Edits to a minibinder for a Daejeonella fibronectin type-III domain-containing protein

The target is a fibronectin type-III domain-containing protein from Daejeonella.

Target sequence: MKLKNFIIILFFIIGVGCQKGEKASPQPEKAILTFPIDNTICLEGNIISNTESSINFTWNSSNNTDAYEFSLKNLITGVSLIKLVNTTNIEVSLLRNTPYSWFVSSISTKNAFIAKSDTWKFYNSGPGSISYSPFPAEIIAPKKEESVQPISGNINLEWKGSDVDGDIINYDIYFGSSLIPPIFISKTTYTTLKDVPVKENITYYWKVITRDSKGNLSDSGLYQFVVK

Starting binder sequence: MIYEKTFDLEEDPIRARNVEDEDDNPMILILAPYTNEDGEDKVAALLLDKDTGEVEALSDDVEALSADLEGDKVTVRWKEK

A model of the two together, with the target as the first chain:
């Protein structure tokens, strides 16, 4: 008997030793977004009125998925729309000249894992515009309503700016313990502010104003955190 | 066997979450993990209509029985087909 036959018999015996009852419904895989394209101006909308157009959002189907949760956020108002669909597209009426972010979550009826796509953003085009304001800055740290512990009485602030024109020039940071925080740093070109002094047991409020080369502005909205 | 679980929309948004259907009706999507009488780990995927209080099964191997929403807590009941 050749050694190969002995190995085959041994592997077959090991393989037969697997018990029934080994079962897993596979996790859904994340969807790949296709339209509207990330960081662009969407010009393909169907105009409904002076203020609205409809966009057909599309993505590629994903494995092990029975439904999709479509999530859309108006980046000016912060209002979100979340729709459950079993298709790979959805048509939604949107405000013109308005920035949105969106993603899709893959849902399985057999596995409770939820697979979120990448998050994309775009401007829905408006009449005759050739310049768009920056997207509202994304607040990275501290996160909204976070409790933070300072290091040597200090904390760091971090944000991220983006726009479709690629012409962000600077940021203004409003920061303080008042609900209407005062200007703290103006015209910084950095996306972080290190060693900001804070006091224990105080709630702080802050926001980021983003400026482009044409004088357009965007507002991150007001964020708050508490120092422990 | 009737299965029953309670989820908190604020504290467990992965298992119970607010969504809309195609007609803009407010719904709660529930993905309830459970172990059946045969020891199999499964999921009951359920959809609760917040306006009517009716619940349906999205999973083809379960029957949705009832659901209650009290504040942020949703309790769902189902059985296997």
């Amino acid at each position: 008997m050749k050694l190969k036959n002995f190995i085959i018999i041994l592997f077959f015996i090991i393989g037969v030793g697997c018990q029934k009852g080994e079962k897993a419904s596979p996790q859904p895989e994340k969807a790949i977004l296709t339209f509207p394209i990330d960081n662009t101006i969407c010009l393909e909308g169907n105009i409904i009125s002076n203020t609205e157009s409809s966009i057909n959002f599309t993505w590629n189907s994903s494995n092990n998925t029975d439904a999709y949760e479509f999530s859309l956020k108006n980046l000016i108002t912060g209002v979100s729309l979340i729709k459950l669909v079993n298709t790979t597209n959805i048509e939604v009426s949107l405000l013109r000249n308005t920035p949105y972010s969106w993603f899709v979550s893959s849902i399985s009826t057999k596995n409770a894992f939820i697979a979120k796509s990448d998050t994309w953003k775009f401007y829905n085009s408006g009449p005759g515009s050739i310049s768009y304001s920056p997207f509202p800055a994304e607040i990275i740290a501290p996160k909204k309503e976070e409790s933070v512990q300072p290091i040597s009485g200090n904390i760091n602030l971090e944000w991220k700016g983006s726009d479709v024109d690629g012409d962000i020039i600077n940021y203004d940071i409003y920061f303080g313990s008042s609900l209407i925080p005062p200007i703290f740093i103006s015209k910084t070109t950095y996306t972080t502010l290190k060693d900001v002094p804070v006091k224990e047991n105080i709630t702080y409020y802050w926001k980021v104003i983003t400026r482009d080369s044409k004088g357009n502005l965007s507002d991150s909205g007001l964020y708050q955190f508490v120092v422990k | 066997m009737i299965y029953e679980k309670t989820f908190d929309l604020e504290e467990d948004p992965i298992r119970a979450r607010n969504v809309e259907d195609e007609d803009d009706n407010p719904m709660i999507l529930i993905l309830a993990p459970y172990t059946n009488e045969d020891g199999e780990d499964k999921v009951a995927a359920l959809l609760l209509d917040k306006d009517t209080g009716e619940v349906e099964a999205l999973s083809d191997d379960v029957e949705a029985l009832s659901a209650d929403l009290e504040g942020d807590k949703v309790t769902v009941r189902w059985k296997e087909k």

All structures and outcomes here are computed predictions, and no binding has been measured.

1. The predicted effect of editing binder Glu22 to Met, Thr35 to Glu and Asp41 to Glu is stronger binding than the starting design. In its loop, Glu22 only grazes target Lys83, whereas the nonpolar Met22 lies against target Val85 and Ile90. Binder Asp21 gains a backbone hydrogen bond with target Lys83, although binder Glu20 stops packing against that lysine. Positions 35 and 41 make no lasting contact, so the methionine is the probable contributor. This variant becomes the reference, the best design so far.

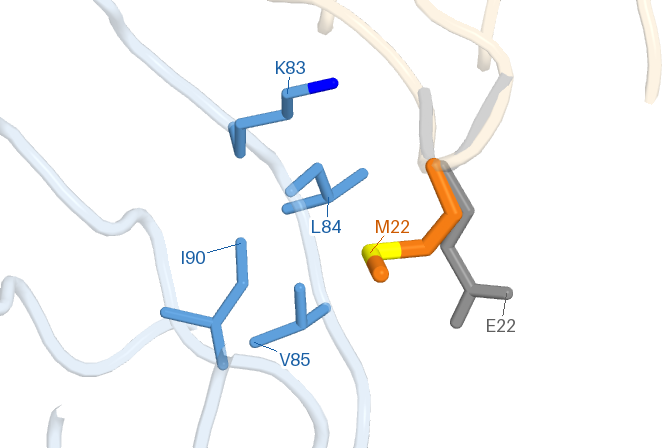
Glu22 to Met near target Lys83, Val85 and Ile90, with the old side chain gray, the new one orange and target residues blue. Throughout, dashed lines are the polar contacts of just the one model drawn; only those that persist from model to model count as bonds in the text.

2. With Val19 to Ile, Val43 to Ser and Ser59 to Asn, the binder is predicted to bind much worse, and it cannot be placed reliably. In the reference, Val19 on strand 2 meets target Glu69, Ile82 and Leu84. Val43 on strand 4 covers the target loop from Thr109 to Ala112, and loop residue Ser59 hydrogen-bonds to the backbone of target Thr109. Any of these edits could be responsible.

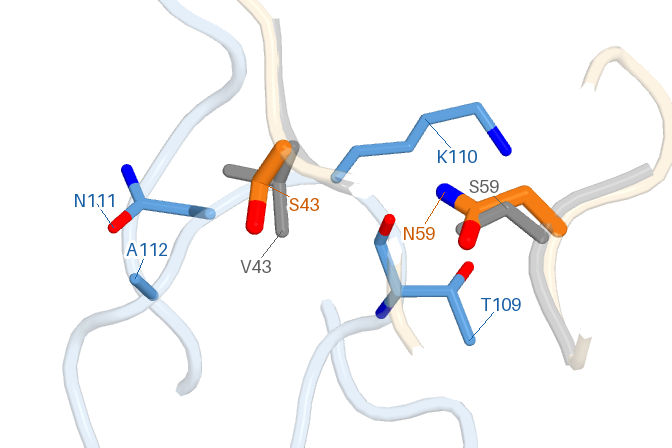
Val43 to Ser and Ser59 to Asn, overlaid on the reference pose beside target Thr109 to Ala112.

3. Changing Arg17 to Lys and Asp21 to Gln, both on strand 2, seems to hurt predicted binding badly. Lys17 keeps the salt bridge to target Glu69 but lacks arginine's contact with target Ile114. Gln21 loses the backbone hydrogen bond to target Lys83, and binder Val19, Leu29 and Ser59 also lose contacts. Preserving the charge at 17 is apparently insufficient here.

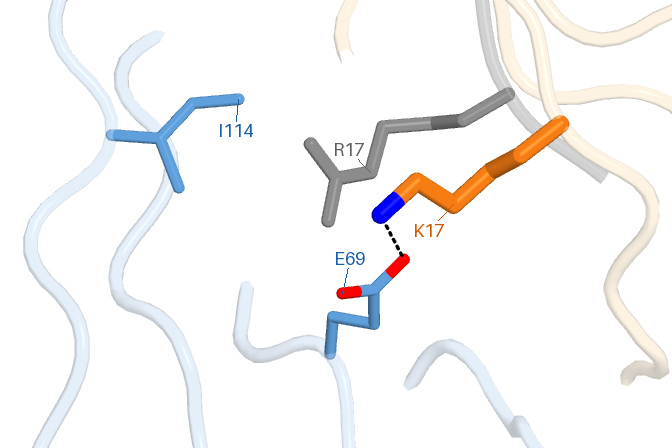
Arg17 to Lys beside target Glu69 and Ile114.

4. Set against the reference, the variant with Val19 to Ser, Glu20 to Met and Asp24 to Ala is far inferior in modelled binding. Its placement is uncertain. In the reference, Glu20 pairs backbone to backbone with target Ile82 and Leu84, and both Glu20 and Asp24 on strand 3 form salt bridges with target Lys83. Removing both charges and a nonpolar side chain plausibly undermines this strand pairing.

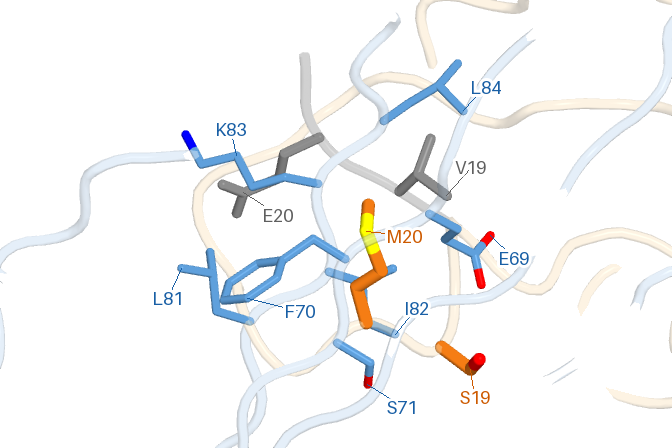
Glu20 to Met and Val19 to Ser, overlaid on the reference pose near target Glu69 and Leu81 to Leu84.

5. Arg15 to Gln, Glu20 to Ile and Leu58 to Val are together predicted to reduce affinity sharply, leaving no dependable binding geometry. In the reference, loop residue Arg15 hydrogen-bonds to the backbone of target Ala112, while Leu58 only brushes the target. Glutamine has less reach than arginine, and isoleucine cannot form a salt bridge with target Lys83; either could matter.

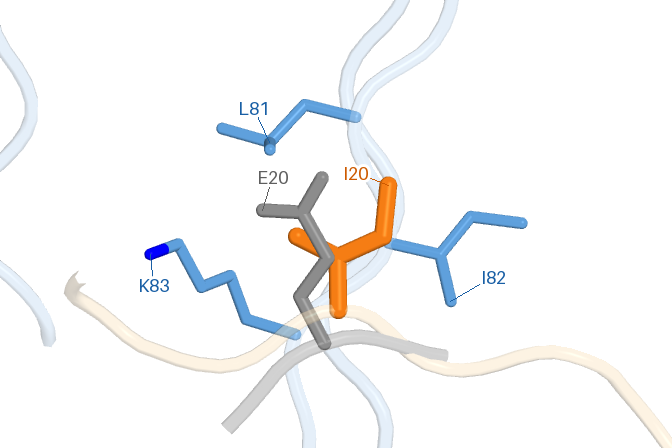
Glu20 to Ile, overlaid on the reference pose beside target Leu81, Ile82 and Lys83.

6. The computed effect of Val19 to Thr, Leu29 to Trp and Glu41 to Lys is much weaker binding. Thr19 hydrogen-bonds to target Glu69 but leaves target Ile82. On strand 3, Leu29 touches target Leu84 and Ile107, whereas Trp29 touches Ile107 and Ile114. Lys41 makes no lasting contact. The binder shifts, perhaps to accommodate the large ring, and Glu20 loses its backbone pairing with target Ile82.

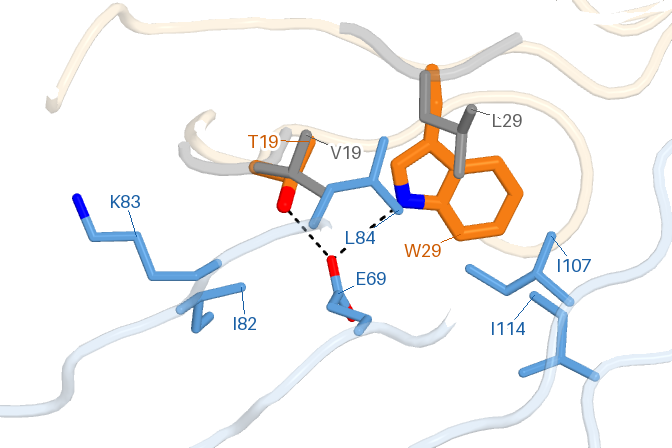
Leu29 to Trp and Val19 to Thr among target Glu69, Ile82, Leu84, Ile107 and Ile114.

7. If Arg17 to Lys and Asp21 to Tyr are made, the binder is expected to bind far worse. No trustworthy arrangement emerges. The reference uses these positions to contact target Glu69, Ile114 and Lys83. As in variant 3, both change at once, so their effects cannot be separated.

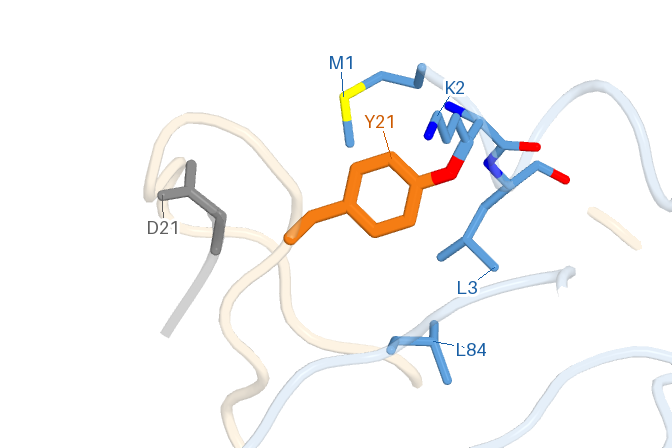
Asp21 to Tyr with target Met1, Lys2, Leu3 and Leu84.

8. Changing Arg15 to Val and Ala45 to Ser seems to hurt greatly in the prediction. The short Val15 loses the hydrogen bond to target Ala112. On strand 4, Ser45 keeps alanine's contact with target Thr109 and adds a hydrogen bond to its backbone, but binder Ser59 loses its own. The new hydroxyl may simply replace an existing partner.

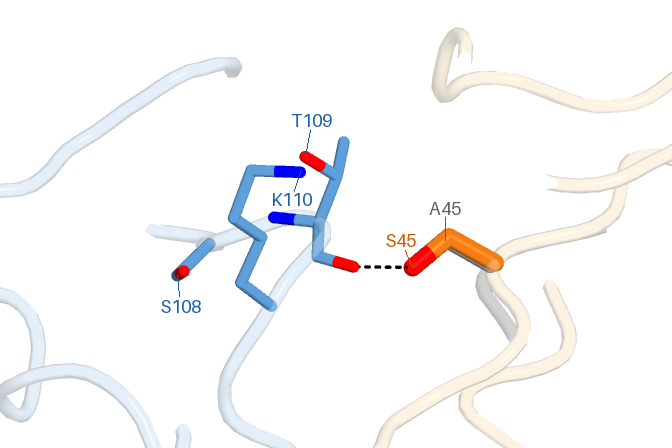
Ala45 to Ser beside target Ser108, Thr109 and Lys110.

9. The variant with Ile14 to Val, Arg17 to Gln and Glu40 to Lys is inferior to the reference in computed binding. Val14 makes firmer contact with target Ile114, and Lys40 gains a salt bridge with target Glu22. However, neutral Gln17 only hydrogen-bonds to target Glu69 and leaves target Ile114, while binder Val19 loses touch with that glutamate. These losses appear to outweigh the gains.

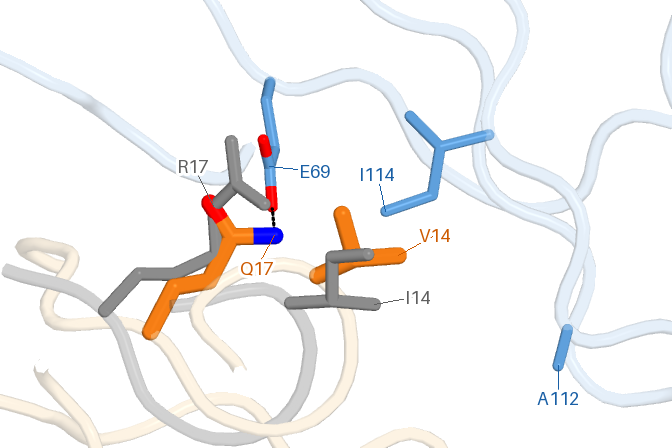
Arg17 to Gln and Ile14 to Val near target Glu69, Ala112 and Ile114.

10. Val19 to Ile and Leu58 to Met are predicted to reduce affinity severely, and the binder's position is unresolved. Leu58 is peripheral in the reference, whereas Val19 sits among target Glu69, Ile82 and Leu84. Together with variant 2, this suggests little room for an extra methyl group at 19.

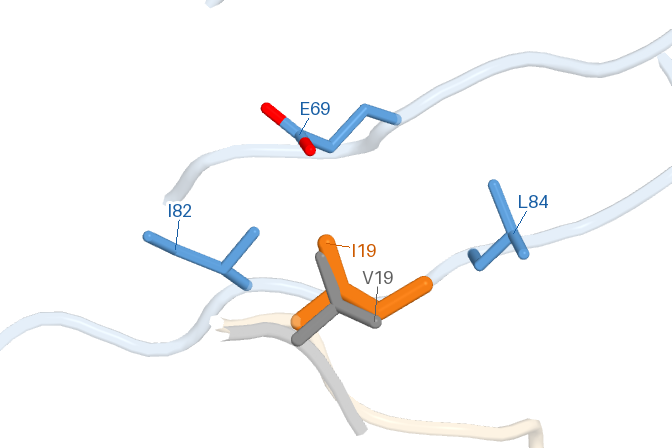
Val19 to Ile, overlaid on the reference pose among target Glu69, Ile82 and Leu84.

11. The expected effect of Glu20 to Ile, Glu41 to Asp and Ser59 to Asp is far weaker binding. Ile20 retains the backbone pairing but loses the salt bridge to target Lys83. Asp59 gives up the hydrogen bond to target Thr109 and, along with binder Asp61, forms a salt bridge with target Lys110. Asp41 stays clear of the target. Binder Asp21 and Met22 also lose contacts, and the new charge pairs apparently do not compensate.

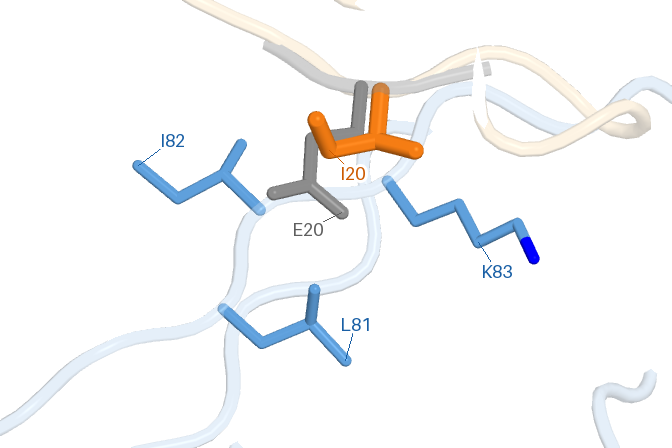
Glu20 to Ile beside target Leu81, Ile82 and Lys83.

12. With Arg15 to Gln and Leu31 to Asp, the binder is predicted to bind much worse and has no convincing placement. In the reference, Leu31 on strand 3 rests against target Ile107, Ala112 and Ile114. Burying a carboxylate on this nonpolar patch is probably costly, and the arginine that bonds to target Ala112 is also gone.

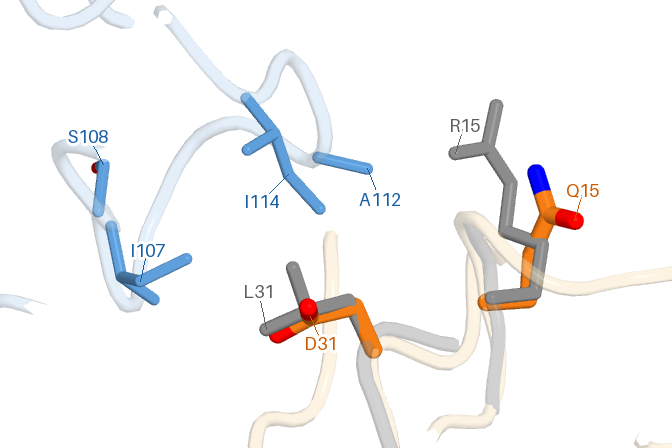
Leu31 to Asp and Arg15 to Gln, overlaid on the reference pose near target Ile107, Ala112 and Ile114.

13. Changing Asp21 to Glu, Ser59 to His and Asp60 to Glu seems very damaging to predicted binding, and the complex is poorly defined. In the reference, Asp21 and Ser59 hydrogen-bond to target Lys83 and Thr109, respectively, while Asp60 only skims target Lys110. All three replacements are larger, which may disturb these short-range contacts.

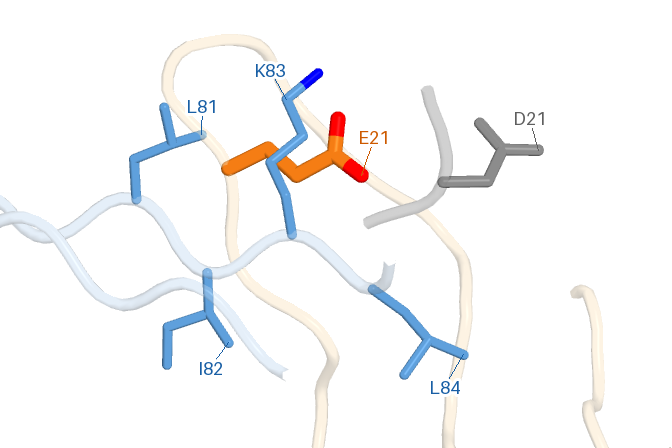
Asp21 to Glu, overlaid on the reference pose beside target Leu81 to Leu84.

14. The variant with Ile14 to Glu and Asn18 to Pro is superior to the reference in predicted binding. Both positions touch the target only lightly before and after, loop residue 14 near target Ile114 and strand 2 residue 18 near target Ile82. Binder Pro33 gains contact with target Ala112. The contacts explain little, although proline may stiffen the backbone helpfully. This variant becomes the reference.

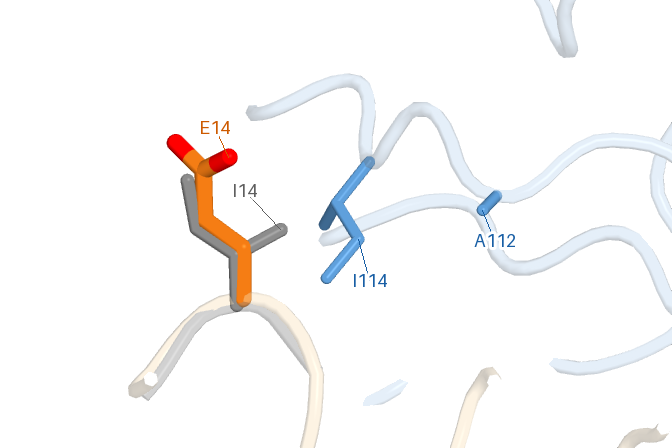
Ile14 to Glu near target Ala112 and Ile114.

15. Glu14 to Trp, Arg15 to Leu and Leu29 to Val are predicted to reduce affinity. Trp14 settles against target Ile114, but Leu15 cannot make arginine's hydrogen bond to target Ala112, and the shorter Val29 keeps target Leu84 while losing Ile107. Binder Pro33 also leaves target Ala112. Added bulk at the edge seems not to offset these losses.

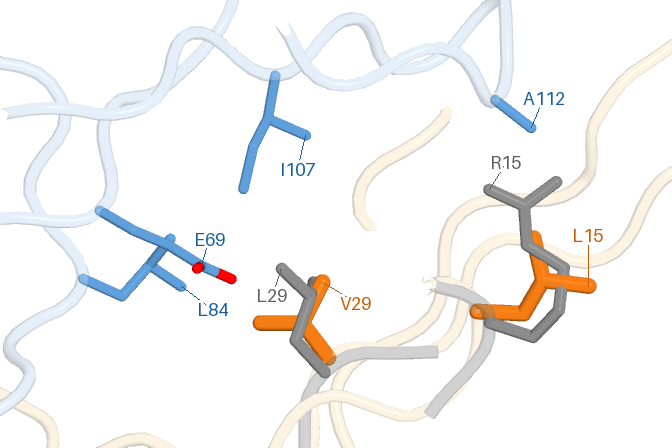
Leu29 to Val and Arg15 to Leu near target Glu69, Leu84, Ile107 and Ala112.

16. The predicted effect of Glu20 to Gln and Leu31 to Arg is much weaker binding, with an unreliable modelled position. Glutamine lacks the charge that pairs Glu20 with target Lys83, and arginine brings a charge to the nonpolar patch around target Ile107. Both are plausible causes.

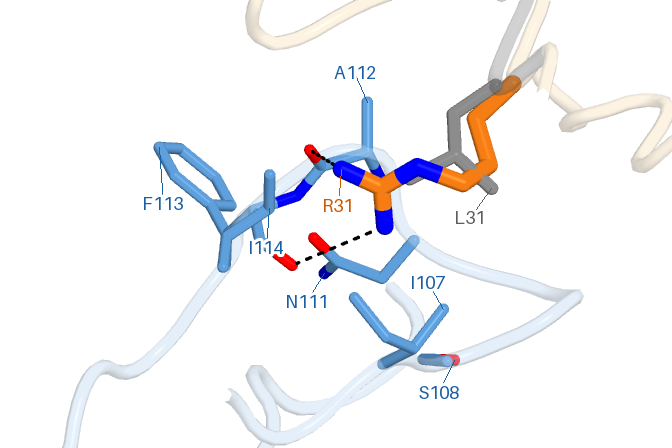
Leu31 to Arg near target Ile107, Ala112 and Ile114.

17. If Asp21 to Pro, Leu31 to Ile and Leu58 to Ile are made, the binder is expected to bind far worse. Its location on the target is unclear. Proline has no backbone NH and could disrupt bonding to target Lys83, while isoleucine branches differently and may fit target Ile107, Ala112 and Ile114 less well than Leu31. Leu58 contributes little contact in the reference.

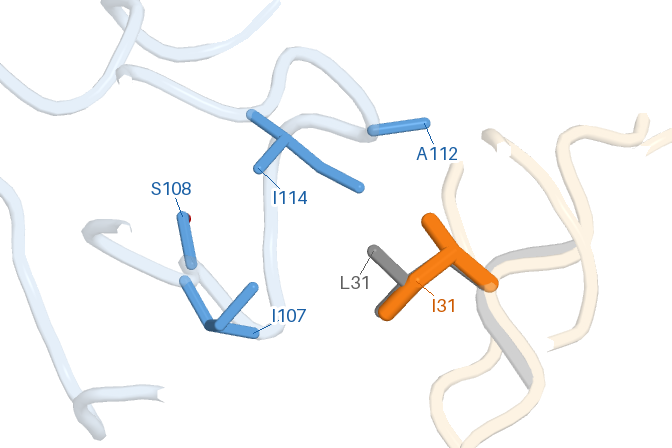
Leu31 to Ile, overlaid on the reference pose near target Ile107, Ala112 and Ile114.

18. Changing Asp24 to Gly and Val43 to Ile seems to hurt predicted binding. Ile43 covers the same target loop as valine, but Gly24 loses the salt bridge to target Lys83. Binder Glu20 and Asp21 also lose their bonds to that lysine, although binder Met22 gains a backbone hydrogen bond to it. This rearrangement is the likelier cause.

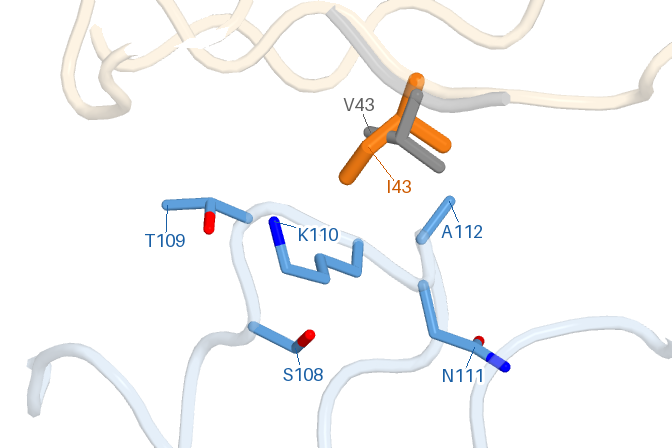
Val43 to Ile beside target Ser108 to Ala112.

The best design is variant 14, which carries Ile14 to Glu, Asn18 to Pro, Glu22 to Met, Thr35 to Glu and Asp41 to Glu. Its interface is modelled with confidence, and it is predicted to bind far better than the starting design.

Final binder sequence: MIYEKTFDLEEDPERARPVEDMDDNPMILILAPYENEDGEEKVAALLLDKDTGEVEALSDDVEALSADLEGDKVTVRWKEK

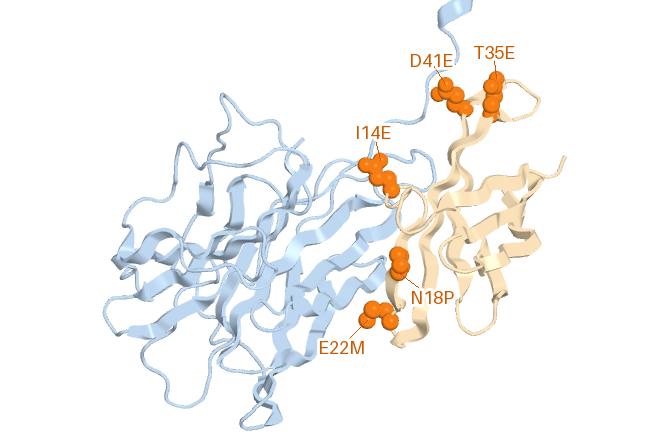
The final complex, with the target pale blue, the binder pale orange and side chains that differ from the start as orange spheres.

Because every variant combines edits, preferences at single positions are inferences. The predictions favor a binder strand paired through position 20 with target Ile82 and Leu84, with Glu20 and Asp24 offering negative charge to target Lys83 and Asp21 hydrogen-bonding to it. They favor long arginine side chains at binder positions 15 and 17, reaching target Ala112 and Glu69, respectively.

The target's nonpolar surface appears to need closely fitted side chains: binder Val19, Leu29, Leu31 and Leu47 across target Ile82, Leu84, Ile107 and Ile114, and binder Met22 on target Val85 and Ile90. Compact binder residues Val43, Ala45 and Ser59 suit the target loop from Thr109 to Ala112.

The predictions disfavor charge at binder position 31, altered size or polarity at 19, resizing Leu29, and removing the acids around target Lys83. The favored edits lie at the margins of the interface and preserve its central contacts.